# Fitting a nanobody to a charged, helical surface

Charged side chains are costly to bury: stripped of water, they need polar partners, yet their long carbon stems also offer surfaces for packing. That is the problem posed by this mostly helical site on a winged helix family transcriptional regulator from Chloroflexota, where arginines and glutamates lie beside a methionine and a tryptophan.

Target: MMEDNFIPLTPSNFDYMVTLVRHCPNAVAYEVLVSESQGYEVTRHEGREMARWRIHELRKALEPDPKKPRFIITVRGSGYRLAL

Starting nanobody: QVQLQESGGGLVQAGGSLRLSCAASGGVSSIVAMAWFRQAPGKAREFAAGILIKSRITDYEDSVKGRFTISRDNAKNTMYLQMNSLKPEDTAVYYCAATTEADDDDDDDDDDDDYWGKGTQVTVSS

In silico complex, binder last:
Amino acid sequence: MMEDNFIPLTPSNFDYMVTLVRHCPNAVAYEVLVSESQGYEVTRHEGREMARWRIHELRKALEPDPKKPRFIITVRGSGYRLAL
Amino acid sequence: QVQLQESGGGLVQAGGSLRLSCAASGGVSSIVAMAWFRQAPGKAREFAAGILIKSRITDYEDSVKGRFTISRDNAKNTMYLQMNSLKPEDTAVYYCAATTEADDDDDDDDDDDDYWGKGTQVTVSS
């Protein structure tokens, strides 16, 4: 029995990926990631919570081990970046 | 410290509706975000819907957008998930989650003060 082991990106999660690619390899601040991907104006603290919901989903879809990410990297106190 | 109690799960036919509730107690003034996650059998837990407490901005996973509505009653510290047009693929244990304010360090690893309820089963029959 074989199981599909990838999770396709939803359109909203794909928009986040596009934003990360557009700024690669630079970190994208939490509120910028939210505003460029979804159009919401949020504080940095609010943006961190919204972004982490989506980054969790992206890592599950793209990372071999989401708990040890190789592509979608946290930049502490700043945001997220895409690594090459 | 923060305690979360889900209710409202059950068995419903496809096309039906359910309303989930999550009552928060203990330390509720520090809650900055609340969310619903769900875990289908044999699958990883996934985000379904979330709400920011101060701004009341909501966000939804695409598979539920337009069918689910998250809301919160601030006086009762209770979050709701109205689930309409339910499908068999919505069958899952639904967990309430709350995130409390971390200090100015927003290192996004798993040690933010996240609190989880025990979950409530939603089963959608075809």

All structures and outcomes here come from computation, not measurement. Numbering is sequential along each chain, not by an antibody scheme. Each round makes swaps in the template, the best nanobody so far.

## Round 1: I57→V + T99→S

Against the target, I57→V + T99→S is predicted to perform better than the starting template. In CDR2, V57 keeps isoleucine's packing on target M50 and adds Y40. In CDR3, T99 only grazed target E49 and R52, whereas S99 hydrogen-bonds to both, perhaps because its hydroxyl turns more freely. Either swap could be responsible, and both carry forward.

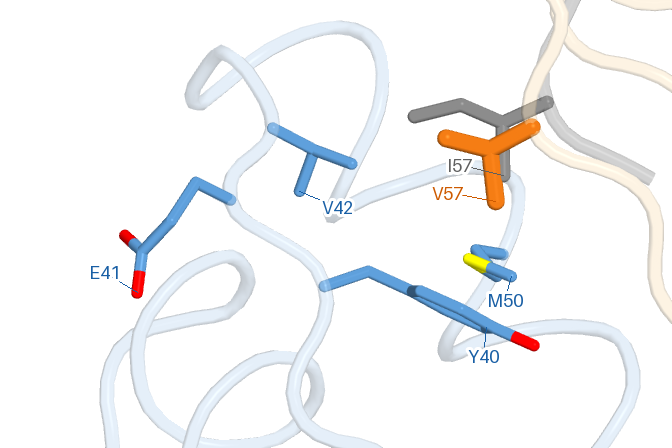
I57→V near target Y40 and M50, with the old side chain gray, the new one orange and target residues blue. Here and below, any dashes link polar atoms that lie close in one sampled model; a bond that most other predictions lack is treated as absent in the text.

## Round 2: D110→F

The predicted effect of D110→F on binding is positive. This CDR3 aspartate only brushed target R52, and phenylalanine finds no lasting contact, so the benefit may be indirect. Elsewhere, binder L52 gains packing on target W53 and binder D113 pairs with target R48, though other contacts lapse. F110 joins the template.

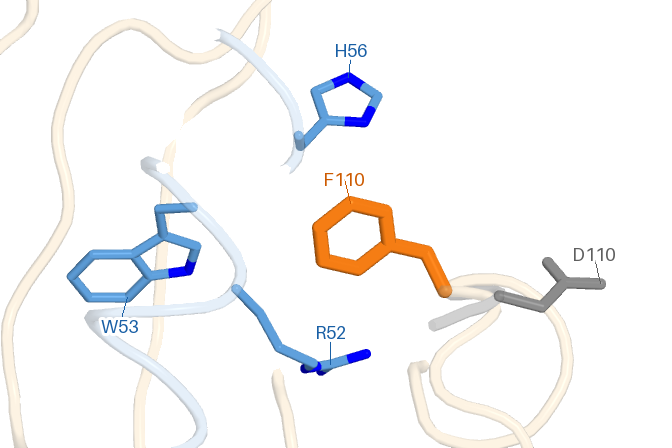
D110→F near target R52, W53 and H56.

## Round 3: D105→F

Versus the template, the D105→F variant is predicted to be a much weaker binder. D105, in CDR3, made only glancing contact with target G77, yet the variant has no reliable placement. The contacts do not explain this, but trading aspartate for a ring evidently depends on position.

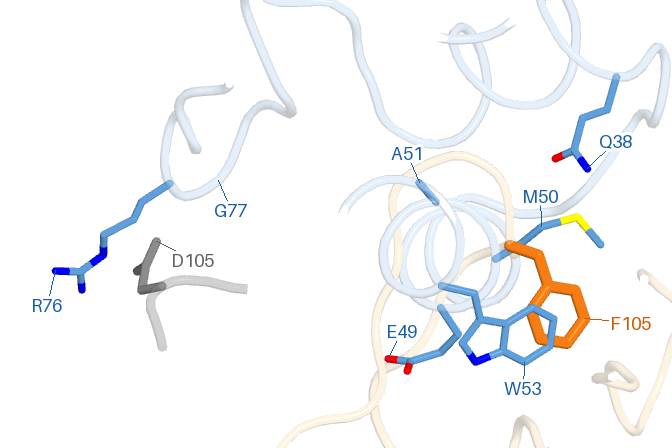
D105→F laid onto the earlier pose, with target residues including R76 and G77.

## Round 4: G50→D

With G50→D, the binder is expected to rank far below the template. This CDR2 glycine just reaches target W53, and the variant cannot be positioned with confidence. A side chain here probably crowds the tryptophan, and a carboxylate would also be costly to bury.

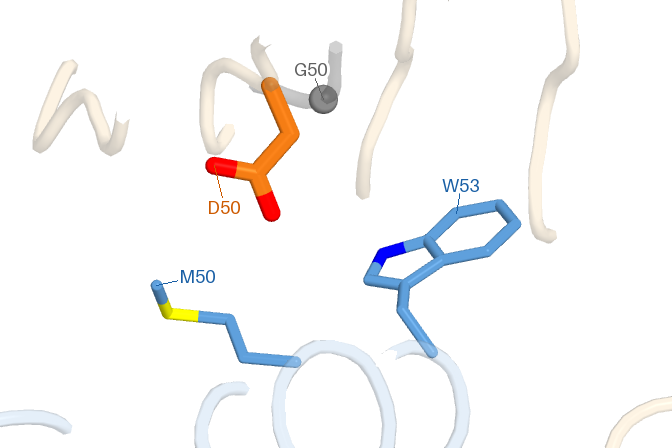
G50→D beside target M50 and W53.

## Round 5: D59→L

The D59→L variant is predicted to perform far worse than the template. In CDR2, D59 hydrogen-bonds to target Q38, packs against M50 and W53, and forms a salt bridge with R54. Leucine could supply only the packing, which may be why no dependable pose emerges.

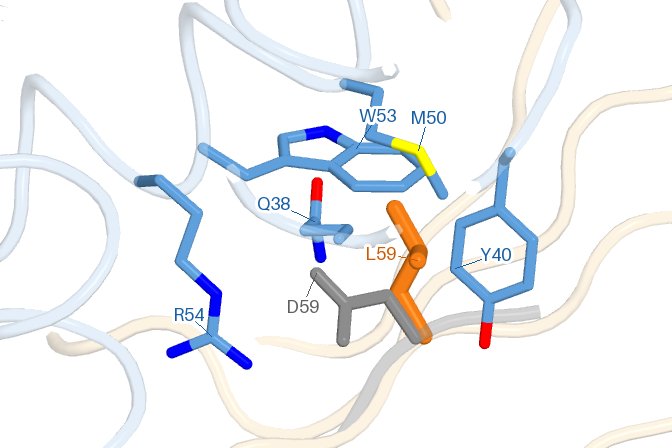
D59→L laid onto the earlier pose, near target Q38, M50, W53 and R54.

## Round 6: A33→K + A102→S

The computed effect of A33→K + A102→S on binding is strongly negative. CDR1's A33 nestles against target E49 and W53, while CDR3's A102 skims H45. The variant's placement is uncertain. Lysine may be too long for that recess, despite the nearby glutamate, but the swaps are not tested separately.

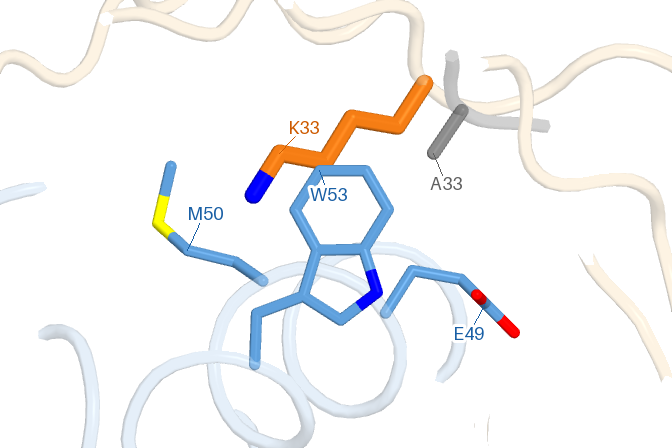
A33→K beside target E49, M50 and W53.

## Round 7: T100→E + F110→D

The T100→E + F110→D variant is predicted to bind about as well as the template. Neither outgoing CDR3 residue holds a steady contact; E100 now brushes target E49, and D110 brushes R52. Undoing round 2 might be offset by E100 or by binder E101's new hydrogen bond to target H45. The template is unchanged.

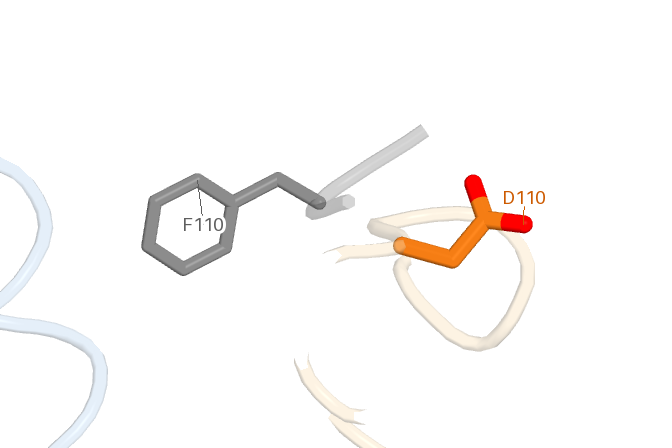
F110→D with the old binder laid onto the new pose and no target residue close enough to draw.

## Round 8: D106→I + D114→Y

With D106→I + D114→Y, the binder is expected to rank above the template. In CDR3, D106 had no stable partner, whereas I106 packs on target R48 and R52, whose stems suit a hydrophobic neighbor. D114 paired with target R52 but sat near the like charge of E49. Tyrosine removes that repulsion, packs on E49 and hydrogen-bonds to E49 and W53.

Elsewhere, binder D105 gains a salt bridge to target R76, and binder T100 a backbone hydrogen bond to target R48. Both swaps enter the template, their separate contributions unknown.

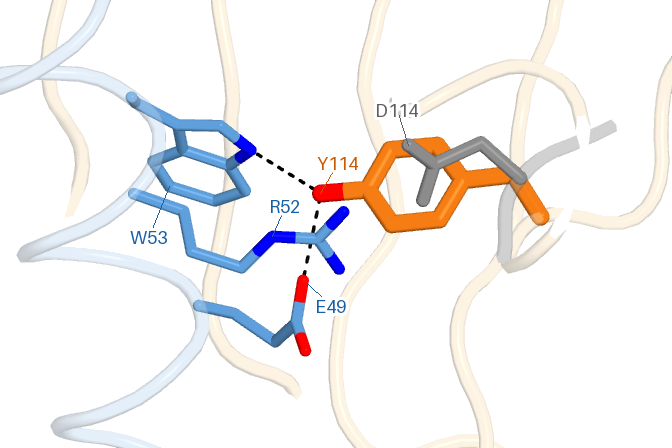
D114→Y among target E49, R52 and W53.

## Round 9: D113→S

Against the target, D113→S is predicted to perform worse than the template. D113, in CDR3, packs on target R52 and forms a salt bridge with it; serine manages only a hydrogen bond. With D114 gone, this acid may be an important counter-charge for the arginine.

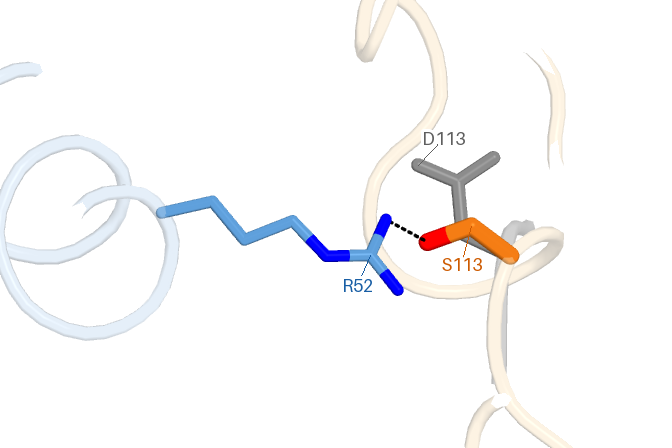
D113→S near target R52, with the old binder laid onto the new pose.

## Round 10: L52→M

The modelled effect of L52→M on binding is negative. This CDR2 leucine rests on target E46, M50 and W53. Methionine keeps those contacts and adds E49, but binder T100 loses its backbone bond to target R48. The longer, more flexible chain may fit less well despite touching more.

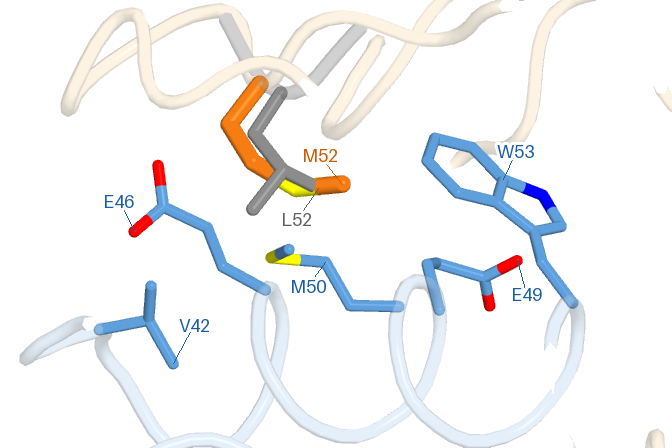
L52→M near target E46, E49, M50 and W53.

## Round 11: S99→L + D108→E

Versus the template, S99→L + D108→E is predicted to give a far weaker binder. In CDR3, S99 hydrogen-bonds to target E49, while D108 pairs with R59 and hydrogen-bonds to T74. No trustworthy pose remains. Leucine removes a hydroxyl and glutamate moves a charge outward, so either could upset the polar fit.

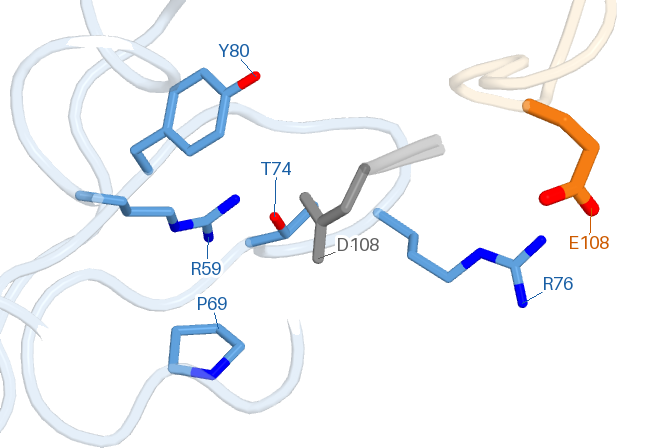
D108→E laid onto the earlier pose, near target R59, T74 and R76.

## Round 12: L52→W + S55→N

With L52→W + S55→N, the binder is expected to fall well below the template. Both CDR2 residues meet target E46, L52 by packing and S55 by hydrogen bonding. Enlarging them together leaves the pose unresolved, plausibly through crowding.

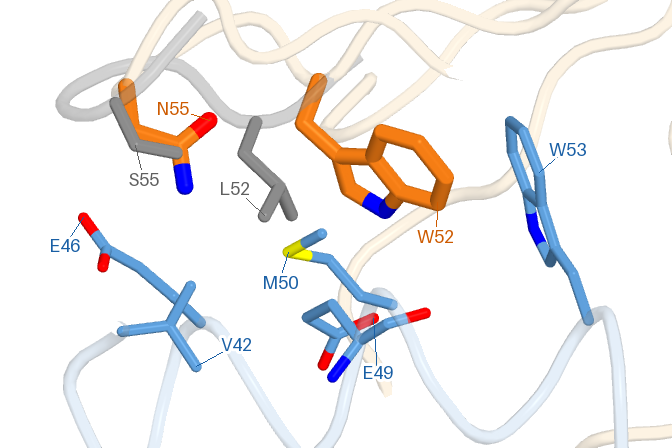
L52→W + S55→N near target E46, M50 and W53.

## Round 13: V57→I + S99→Y

The V57→I + S99→Y variant is predicted to perform far worse than the template. CDR2's I57 keeps target M50 but exchanges Y40 for E46. CDR3's Y99 packs on target R52 and loses serine's hydrogen bond to E49. The pose shifts, and CDR1 contacts disappear. Since the starting design accommodated I57, tyrosine's bulk is the likelier cause.

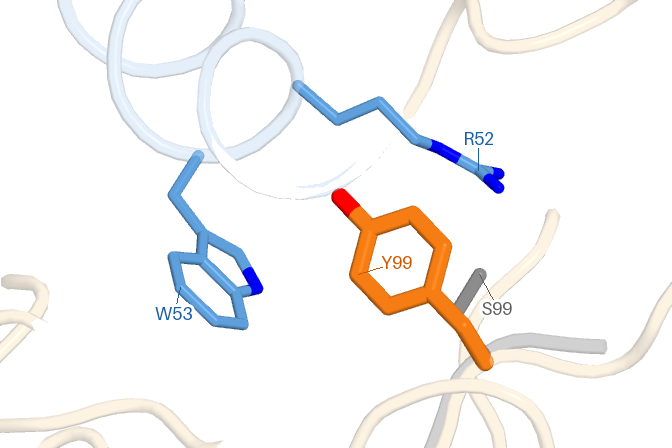
S99→Y near target R52 and W53, with the old binder laid onto the new pose.

## Round 14: L52→P + A102→T

The predicted effect of L52→P + A102→T on binding is neutral. In CDR2, compact proline preserves leucine's packing on target E46, M50 and W53. In CDR3, previously unengaged position 102 gains backbone hydrogen bonds to target H45 and R48, while binder T100 loses its own. The changes appear to balance, and the template stays.

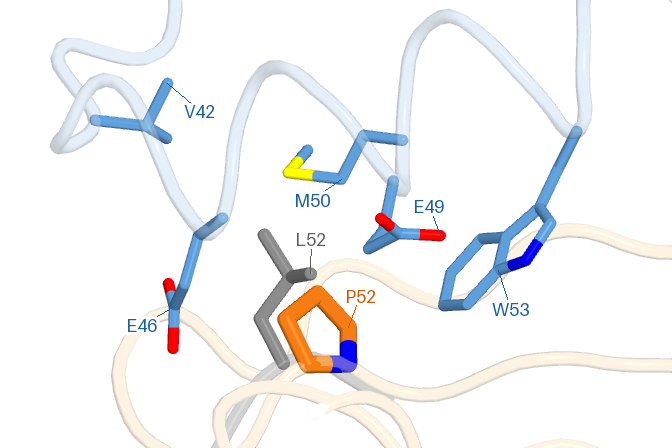
L52→P beside target E46, M50 and W53.

## Round 15: G50→Y + T100→Y

Versus the template, G50→Y + T100→Y is predicted to be much the weaker binder. CDR2's Y50 packs on target M50 and W53, but binder A33, A35 and L52 all lose contact with that tryptophan. CDR3's Y100 forfeits the backbone bond to target R48. Together with round 4, this suggests that glycine leaves necessary room, although Y100 may share the blame.

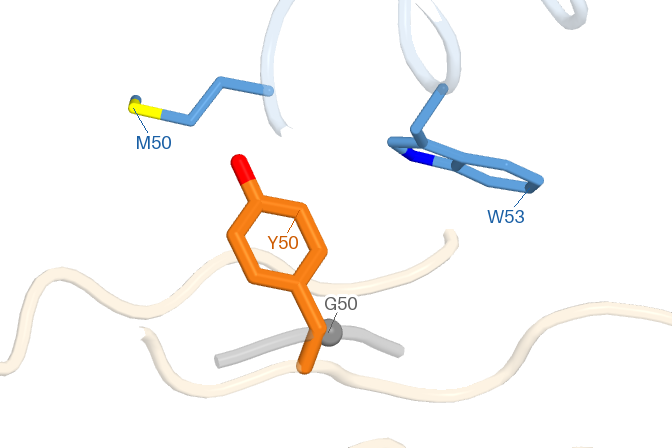
G50→Y against target M50 and W53.

## Round 16: L52→P + K54→S

With L52→P + K54→S, the binder is expected to rank alongside the template. In CDR2, P52 packs on target E46 and M50 but no longer on W53. S54 keeps lysine's backbone bond to target E46 and adds a side-chain bond, while binder S55 lets go of that glutamate. One serine seems to stand in for another, and neither swap is kept.

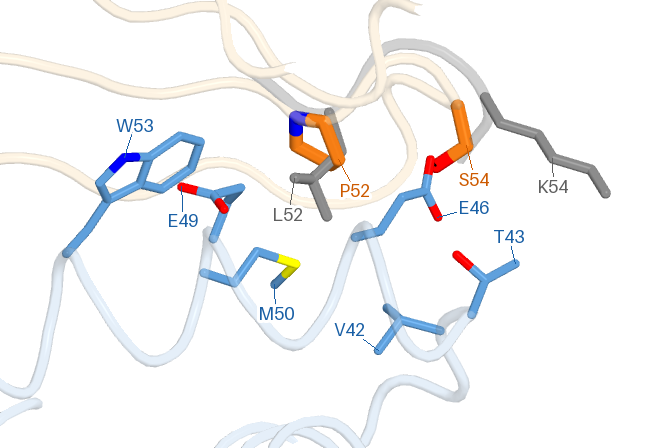
L52→P + K54→S near target E46, M50 and W53.

## Round 17: D59→T

Against the target, D59→T is predicted to perform worse than the template. This CDR2 threonine packs on target M50 and W53 but gives up aspartate's salt bridge to R54. As with leucine, removing the charge appears costly; the milder loss may reflect threonine's smaller, polar side chain.

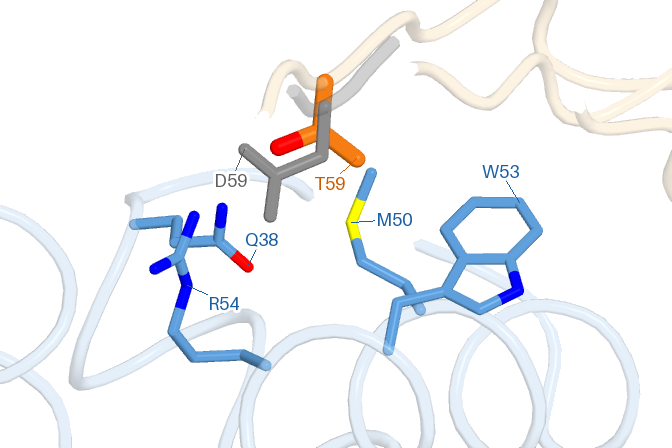
D59→T near target Q38, M50, W53 and R54.

## What this target wants

The best design is the round 8 template, carrying I57→V + T99→S + D106→I + D110→F + D114→Y. It has a confidently modelled interface and is predicted to bind far better than the start.

Final nanobody: QVQLQESGGGLVQAGGSLRLSCAASGGVSSIVAMAWFRQAPGKAREFAAGILIKSRVTDYEDSVKGRFTISRDNAKNTMYLQMNSLKPEDTAVYYCAASTEADDDIDDDFDDDYYWGKGTQVTVSS

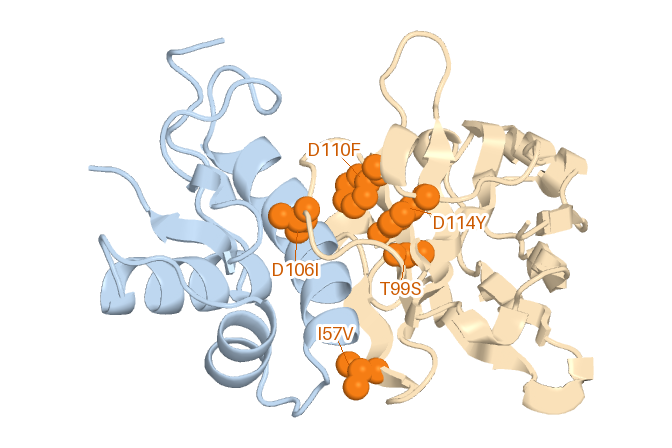
The final complex, with the target pale blue, the binder pale orange and side chains that differ from the start as orange spheres.

The predictions favor a close fit around target M50 and W53: small binder residues at A33, A35 and G50, framework F47 against the tryptophan, valine at 57, and leucine or perhaps proline at 52. Target E49 suits neutral hydrogen-bond donors, binder S99 and Y114, while binder S55 serves target E46.

They also favor nonpolar side chains along the arginines, with binder I106 on target R48 and R52, and binder F110, in the final model, on target R52, W53 and H56. Acids belong where they have partners: binder D59, D105, D108 and D113 meet target R54, R76, R59 and R52, respectively.

The predictions argue against neutralizing those paired acids or adding bulk at binder positions 33, 50, 52 and 99, though the evidence at 33, 99 and 108 comes only from combined swaps. An added contact appears worthwhile only if the surrounding fit survives.